An aspartate on a strand of the target, immunity protein 74 of a polymorphic toxin system from Pseudomonadota, marked the site studied here. Glutamates lay on one side of it, and a helix with exposed nonpolar side chains on the other. The binder was an antibody Fv, numbered sequentially along each chain. All structures and effects on binding came from computation, with no experiment behind them.

Target sequence: MTYTVLMVSRGEIVLSDGKRTVRAPGEALSSGVDNGPAFVVYVDSMKYVEPQGDGETIDNATREAVISAITDYFLSRRTTVDFES

Starting Fv: VH: EVQLVESGPALVKPTQTLTLTCSFSGFSITTGYDKASWIRQPPGKALEWLALINLYSDLDYITYSSSLKTRLTISKDTSKSQVVLTMTNMDPVDTATYYCARSQLIGPSFIFGMDLWGRGTLVTVSS VL: QPVLTQPPSASGTPGQRVTISCSGSSSNIEKNDVSWYQQVPGTAPKLLIYGNNNRASGVPDRFSGSKSATSASLAISGLQSEDEADYYCAAKDRSLRREIVFGGGTKLTVL

The predicted pose of the binder on its target:
């Protein structure tokens, strides 16, 4: 399955694979003197959301696909992202 | 099998700049999430984390220990599978074993951890 | 002075259960995963526990981790002489720009 980033806000990223939609909570970060990441995603809080979901926690296969899609999204924009629980 | 090997001088004089290299062997870039850290340990004392850099792209994701950030520079050369730490203005209190460690997302839940450590290299700072 | 506080020593006899505490704050342990590292004297540290309570590959079932609020705990049941080592907790700290902080370490002696 392949997820595409639909939206990035200060507090979340929304993704879809054409069948289900995932909300990945996170935090936009300011650039620091040490080249920190532009965003941090909270991987244990990612959920399937409407219209096809109702807030259930994503499975491990979806987690892997979402992490990959988010990483590629930020790299294509010449920035980095980190993942926390 | 991935291995990490630290290299650098065993002896440094006060005020000199220390340069340490962490070389990855058996390394295959597979996930795009790997990071490298430097950690030091003075003889008989606790571990102290120094810096972290990502390994998975030509972009730099870097974090430094806030107490040491003015003395530290970390960089990478992905073509050589190397990470380099530079620490300026060395002092005898900086005598320690210096380790490099790989961080990655571990297990089916993809959780962060420093899961592979080098053997360490002792750096003595003395006149 | 380490950001995370551990007792400097702990001890037990073979077969006993020992716990090692790690006290932090809302900016580290409360909001971020805790990992634990074992260091046998003269060797490099190795990952023991990650994600608060997950054992690293090859780590025996007698090692377990837990977290509550701003504190974490490493428990070793069925203590064995080979468990004699230094133990360190670690976590990211959000007030320190997400740098990694270690505890001061606990020297475990098996009596």
């Amino acid at each position: 399955m392949t997820y595409t980033v639909l939206m990035v806000s200060r507090g979340e990223i929304v993704l879809s694979d054409g069948k289900r939609t995932v909300r990945a909570p996170g935090e936009a970060l300011s650039s620091g003197v040490d080249n920190g990441p532009a965003f941090v995603v909270y991987v244990d809080s990612m959920k399937y959301v409407e219209p096809q979901g109702d807030g259930e926690t994503i499975d491990n296969a979806t987690r892997e696909a979402v992490i990959s899609a988010i990483t590629d999204y930020f790299l294509s924009r010449r920035t980095t992202v980190d993942f926390e629980s | 099998e991935v291995q990490l090997v630290e290299s650098g001088p065993a002896l440094v004089k006060p005020t000199q700049t220390l340069t340490l290299t962490c070389s990855f062997s058996g390394f295959s870039i597979t996930t795009g999430y790997d990071k490298a850290s430097w950690i030091r340990q003075p003889p008989g004392k606790a571990l102290e984390w120094l810096a972290l850099i990502n390994l998975y792209s030509d972009l730099d994701y870097i974090t430094y220990s806030s107490s040491l950030k003015t003395r530290l520079t970390i960089s990478k050369d992905t073509s050589k599978s190397q990470v380099v730490l530079t620490m300026t203005n060395m002092d005898p209190v900086d005598t320690a074993t210096y380790y490099c460690a790989r961080s990655q997302l571990i297990g089916p839940s993809f959780i962060f951890g420093m899961d592979l450590w080098g053997r360490g290299t002792l750096v003595t700072v003395s006149s | 002075q380490p950001v995370l506080t551990q007792p400097p020593s702990a001890s037990g006899t073979p077969g006993q259960r020992v716990t090692i505490s790690c006290s932090g704050s809302s900016s580290n342990i409360e909001k971020n995963d805790v990992s634990w590292y074992q260091q046998v004297p003269g060797t490099a540290p190795k990952l023991l526990i990650y994600g608060n309570n997950n054992r690293a590959s090859g780590v025996p079932d007698r090692f377990s981790g837990s977290k509550s609020a701003t504190s974490a705990s490493l428990a070793i049941s069925g203590l064995q002489s080979e468990d004699e080592a230094d133990y360190y907790c670690a976590a990211k700290d959000r007030s320190l720009r997400r740098e990694i902080v270690f505890g001061g370490g606990t020297k475990l002696t098996v009596l």

That aspartate, D82, was met by heavy-chain K35 and Y61 and light-chain K92. Each variant was built on and compared with the template, the best design up to that point.

## Variant 1

Heavy-chain Y33I and L59F were made together. Y33 had rested against the target's helical I67 and T71, and L59 against its L75, R78 and T79. The variant ranked worse. It could not be placed reliably on the target, so its contacts were unknown. Isoleucine may have lacked the tyrosine's reach, or phenylalanine may have been too bulky.

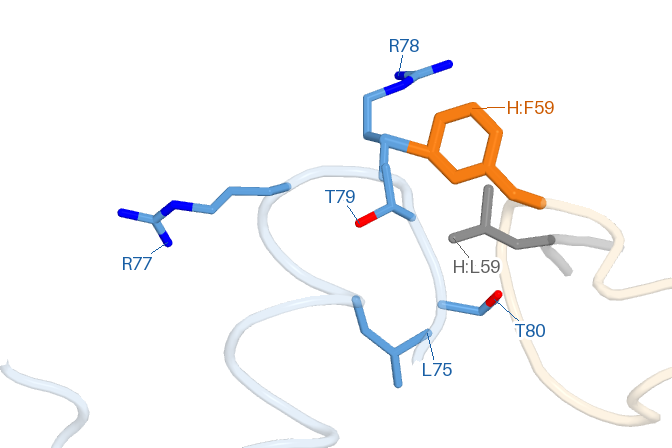
Heavy-chain L59F near target L75, R78 and T79, with the old side chain gray, the new one orange and target residues blue. Only one of the repeated predictions is pictured each time, with dashes for its possible hydrogen bonds; the text follows the consensus of the predictions, so the two can differ.

## Variant 2

Heavy-chain S57R was combined with light-chain D33Y and R98K. S57 had grazed target L75, and D33 had hydrogen-bonded to target S85 while lying near the like-charged D44. R98 had formed salt bridges with target E27 and E84, hydrogen-bonded to Y42 and touched V40. The result was a poorer predicted binder, with an uncertain binding mode. Lysine kept the charge but perhaps could not engage as many partners as arginine's broad guanidinium group.

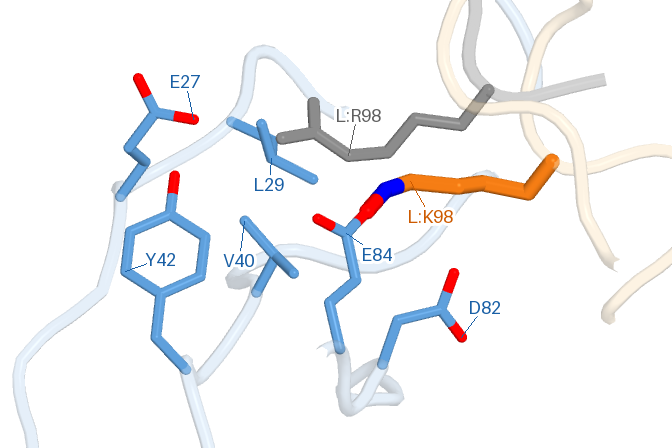
Light-chain R98K with target E27, V40, Y42 and E84.

## Variant 3

Light-chain R98K recurred, now with heavy-chain D58I and Y61I. D58 had no consistent partner, whereas Y61 had lain against target G36, P37, T80 and D82 and hydrogen-bonded to D82. This set came out behind in the prediction, without a dependable pose. Isoleucine cannot donate that hydrogen bond, a possible cost on top of losing the arginine.

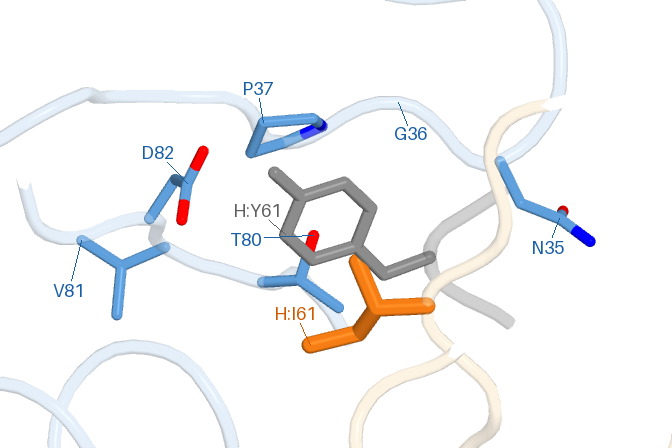
Heavy-chain Y61I with target G36, P37, T80 and D82.

## Variant 4

The edits were heavy-chain Y56S and P108D. Y56 had hydrogen-bonded to the backbone of target V81, and P108 had only brushed target N60. Together they were predicted to diminish binding, and the docking was unresolved. Serine was probably too short to replace the tyrosine, though adding an aspartate near an acidic surface could also have hurt.

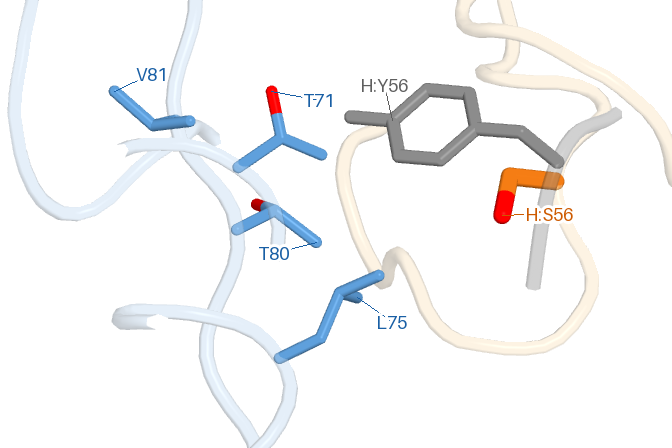
Heavy-chain Y56S, laid onto the template's pose, with target T71, L75 and V81.

## Variant 5

Heavy-chain L59E and P108N altered the leucine beside target L75, R78 and T79 and the proline at the edge of target N60. The pair was predicted to be neutral, and the template was kept. E59 retained the leucine's partners, and N108 settled against N60. Light-chain R94 exchanged target Y42 and E84 for a salt bridge with E27. Glutamate's methylene groups apparently could stand in for leucine here.

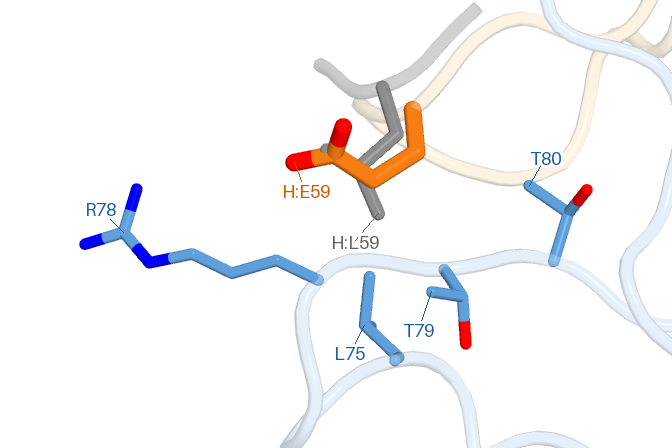
Heavy-chain L59E with target L75, R78, T79 and T80.

## Variant 6

Heavy-chain K35Y and F110Q were joined by light-chain K92F. Both lysines had formed salt bridges with target D82, and F110 had leaned on target R63. The combination was predicted to be deleterious and gave no trustworthy complex. Stripping D82 of its positive partners was a plausible cause, although the edit at 110 could have contributed.

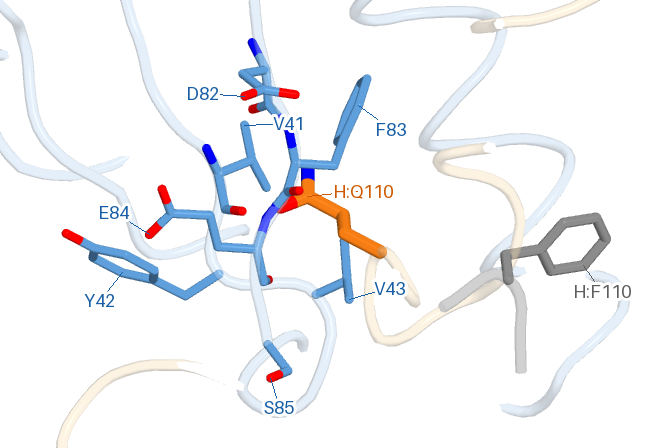
Heavy-chain F110Q, laid onto the template's pose, with target Y42, V43 and D82 to S85.

## Variant 7

This variant carried heavy-chain L59S and L105M with light-chain R94Q. L59 had contacted target L75, R78 and T79, while L105 had no regular partner. R94 had lain against target Y42 and paired with E84. The variant ranked worse, and its position on the target was unclear. Glutamine removed a charge facing the glutamates, and serine probably offered less packing surface than leucine or glutamate.

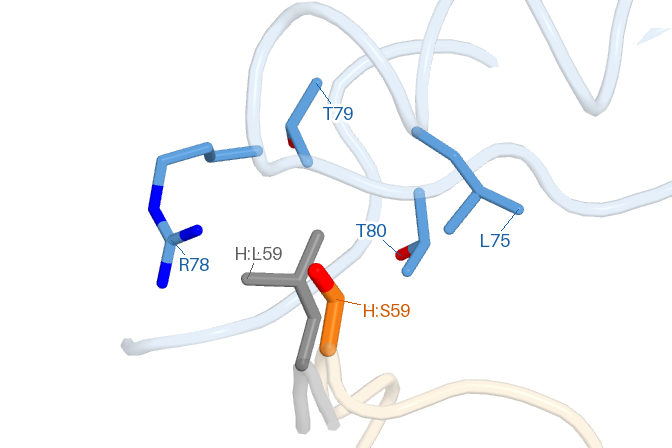
Heavy-chain L59S with target L75, R78, T79 and T80.

## Variant 8

Heavy-chain Y61L and light-chain R98N replaced a hydrogen-bond donor to target D82 and the arginine bridging target E27 and E84. Predicted binding diminished, and no pose was well supported. Leucine has no polar group and asparagine no charge, so either edit might have left a target carboxylate less well satisfied.

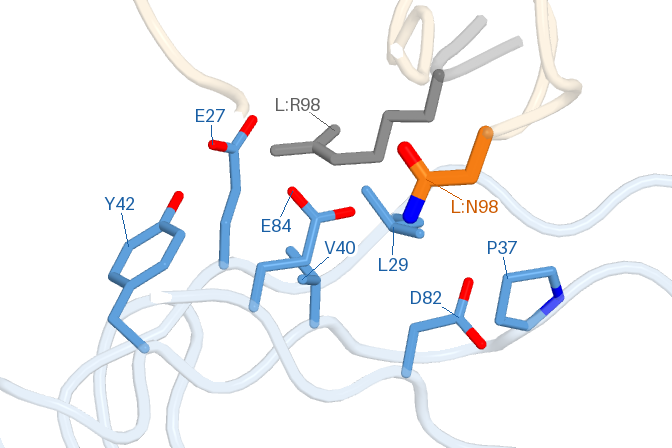
Light-chain R98N with target E27, V40, Y42 and E84.

## Variant 9

Heavy-chain Y33E and F110P changed the aromatic residues facing the target helix, Y33 at I67 and T71 and F110 at R63. The variant came out behind in the prediction and could not be docked with confidence. A carboxylate likely suited the surface around I67 poorly, and proline may have reshaped CDR-H3.

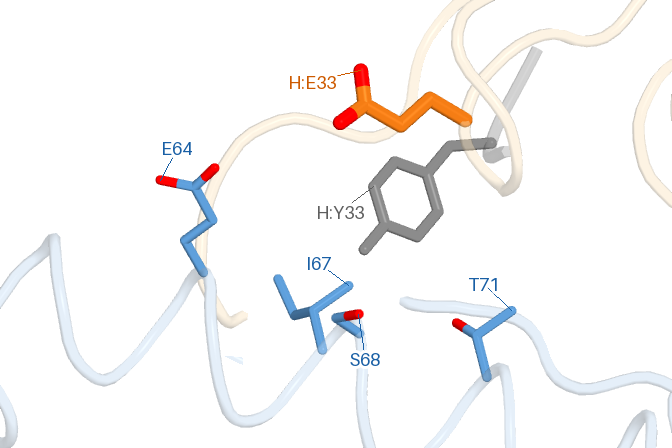
Heavy-chain Y33E, laid onto the template's pose, with target E64, I67, S68 and T71.

## Variant 10

Heavy-chain D58F, at a position without a steady partner, accompanied light-chain R94K and R98S. Both arginines had engaged target Y42 and E84, and R98 also E27 and V40. This was a poorer predicted binder, with no settled orientation. A lysine and a serine may have been too little to complement the neighboring glutamates.

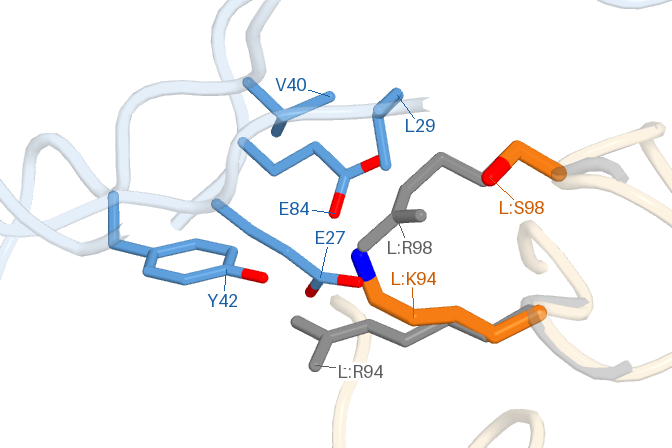
Light-chain R98S and R94K, laid onto the template's pose, with target E27, Y42 and E84.

## Variant 11

Heavy-chain N54D, Y61N and F110I were introduced together. N54 had made no lasting contact, Y61 had spanned target G36, P37, T80 and D82, and F110 had touched target R63. The variant ranked better and became the template.

N61 kept the hydrogen bond to D82 and contact with P37 and T80, suggesting that a donor mattered more here than a ring. I110 still met R63. However, D54 sat near the like-charged D82, while light-chain K92 lost its bridge to D82 and light-chain R98 its contact with V40. The contacts did not explain the gain, and no single edit could be credited.

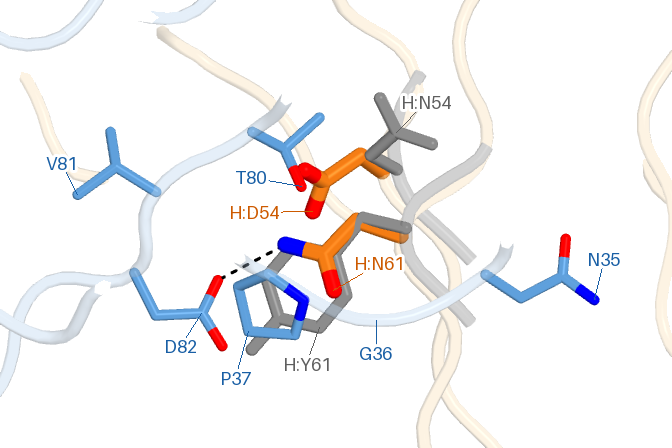
Heavy-chain Y61N and N54D with target P37, T80 and D82.

## Variant 12

Heavy-chain Y33T and I106V were combined with light-chain R94V. In the new template, Y33 had touched target T71, I106 had no stable partner, and R94 had engaged target Y42 and E84. The edits were predicted to be strongly deleterious, and the pose was indeterminate. Threonine probably fell short of the helix, and valine could not form a salt bridge.

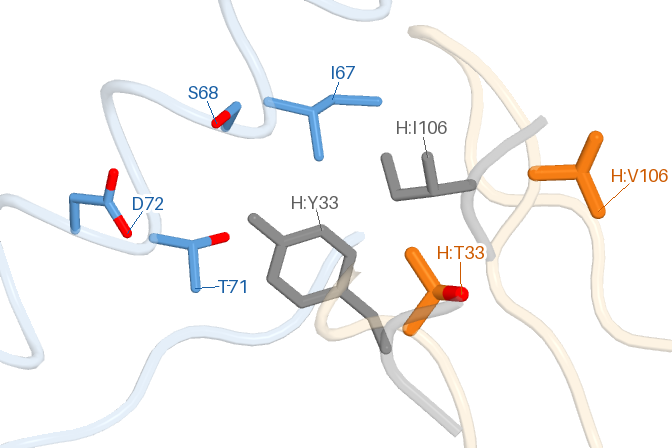
Heavy-chain Y33T and I106V, laid onto the template's pose, with target I67, S68 and T71.

## Variant 13

Heavy-chain D54N removed the charge near target D82, and light-chain R98I replaced the partner of target E27, E84 and Y42. The variant ranked far worse and yielded no reliable geometry. Any relief of repulsion may have been outweighed by placing a nonpolar side chain among carboxylates, though the reversion might itself have been costly.

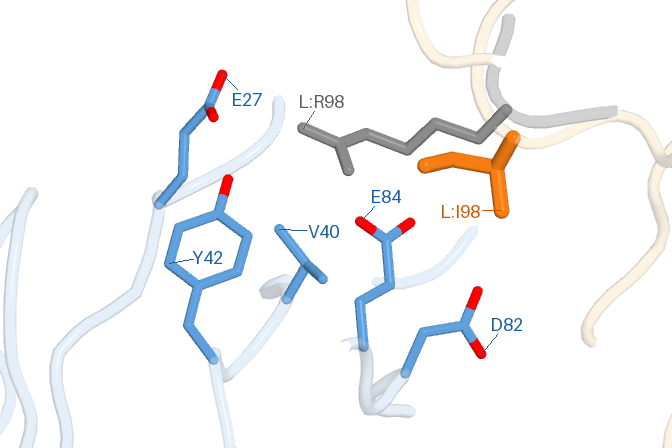
Light-chain R98I with target E27, V40, Y42 and E84.

## Variant 14

Heavy-chain S57L and F112A came with light-chain R94Y. S57 had contacted target L75, F112 had skimmed target F83, and R94 had met target Y42 and E84. In the prediction the variant came out far behind, its placement uncertain. Tyrosine lacked the charge to pair with a glutamate, and alanine may have left a gap in CDR-H3.

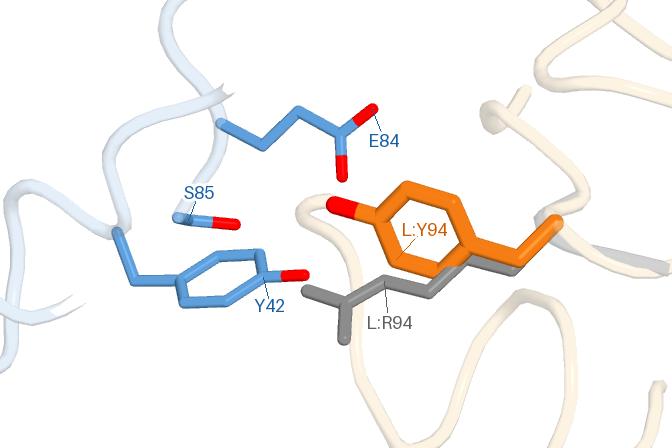
Light-chain R94Y, laid onto the template's pose, with target Y42, E84 and S85.

## Variant 15

Heavy-chain Y56L was paired with light-chain R98S. In this template Y56 had rested on target T71, and R98 had bonded with target E27, E84 and Y42. The outcome was a much poorer predicted binder, lacking a credible pose. Serine could not replace the salt bridges, and leucine may have covered the helix less well than tyrosine.

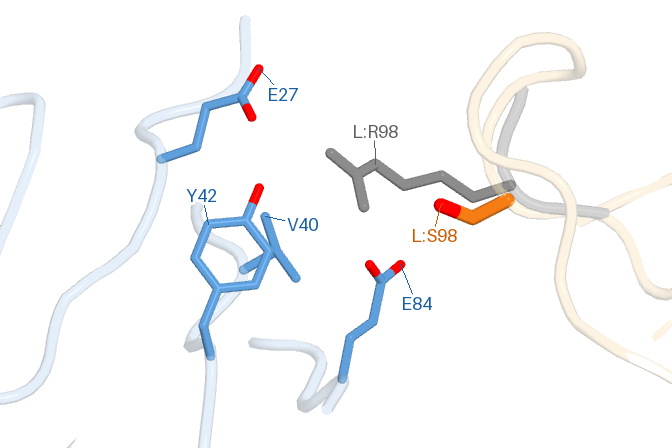
Light-chain R98S, laid onto the template's pose, with target E27, Y42 and E84.

## Variant 16

Heavy-chain L105V and light-chain N32S shortened two side chains. L105 had lain against target F83, and N32 had made marginal contact with target E84. The pair was predicted to boost binding greatly, and this variant became the template.

Neither new residue touched the target consistently. Instead, heavy-chain I106 took up the contact with F83, and heavy-chain D54 no longer lay close to D82. Light-chain R94 traded its E84 bridge for one with E27 and now hydrogen-bonded to Y42. The smaller side chains may have let their neighbors seat better, but the two edits were not separated.

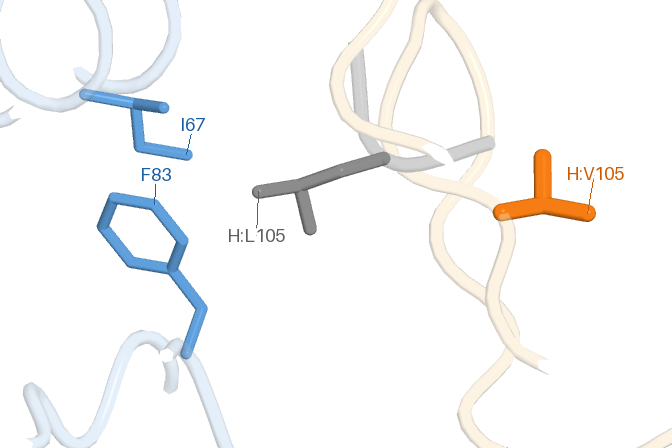
Heavy-chain L105V with target I67 and F83.

## Variant 17

Heavy-chain D54N, N61Y and I110F restored the starting residues at these positions. D54 had no persistent partner, N61 had touched target T80 and hydrogen-bonded to D82, and I110 had contacted target R63. The variant ranked far worse.

N54 remained unengaged, Y61 kept the hydrogen bond and added packing with P37 and D82, and F110 extended to target E64 and I67. Light-chain K92 regained its D82 bridge, and light-chain R97 reached target V33. These added contacts did not account for the decline, which supported the D54, N61 and I110 set only as a group.

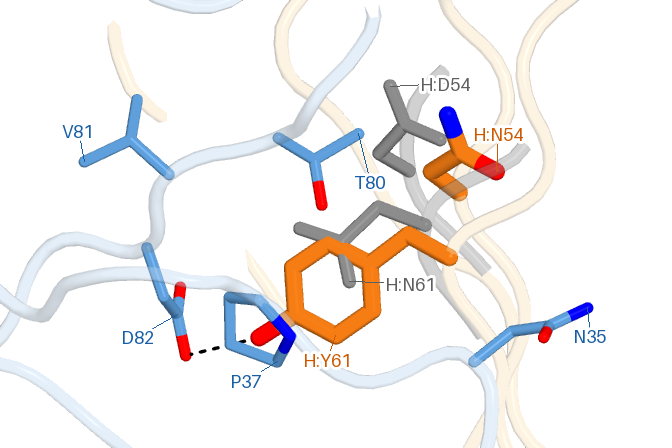
Heavy-chain N61Y and D54N with target P37, T80 and D82.

## Best design and target preferences

Variant 16 was the best overall and ranked far better than the start, with a confidently modelled interface. It carried heavy-chain N54D, Y61N, L105V and F110I and light-chain N32S.

Final Fv: VH: EVQLVESGPALVKPTQTLTLTCSFSGFSITTGYDKASWIRQPPGKALEWLALIDLYSDLDNITYSSSLKTRLTISKDTSKSQVVLTMTNMDPVDTATYYCARSQVIGPSIIFGMDLWGRGTLVTVSS VL: QPVLTQPPSASGTPGQRVTISCSGSSSNIEKSDVSWYQQVPGTAPKLLIYGNNNRASGVPDRFSGSKSATSASLAISGLQSEDEADYYCAAKDRSLRREIVFGGGTKLTVL

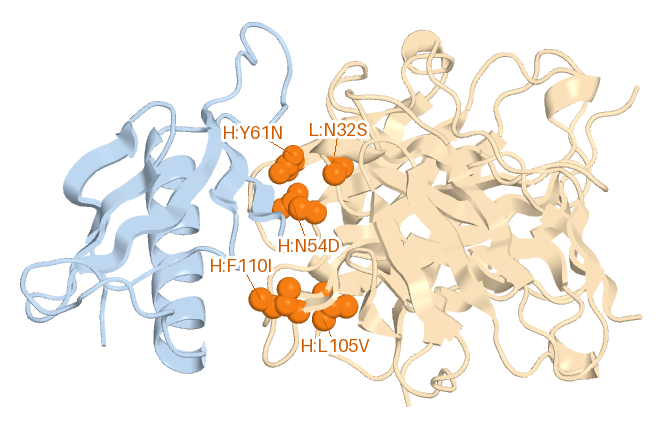
The final complex, with the target pale blue, the binder pale orange and side chains differing from the start as orange spheres.

The predictions favored positive and hydrogen-bonding partners for the target's acidic residues. Light-chain R94 and R98 met E27, R98 and light-chain K92 met E84, and heavy-chain K35 and N61 supplied a charge and a donor to D82. Light-chain D33 hydrogen-bonded to target S85.

Elsewhere they favored mostly aromatic or aliphatic side chains. Heavy-chain Y33 and Y56 covered the helix around target T71, I110 met R63, and I106 and F112 flanked F83. Heavy-chain L59 lay along target L75 and R78 to T80, where glutamate also appeared tolerable.

The predictions argued against replacing the light-chain arginines at 94 and 98, even with lysine, or the heavy-chain tyrosines at 33 and 56. They also disfavored removing both lysines from the acidic patch or putting a nonpolar residue at heavy-chain 61, although all of these edits were tested only in combination. Extra bulk and contact did not ensure better predicted binding, as the preferred design had smaller residues at heavy-chain 61, 105 and 110 and light-chain 32.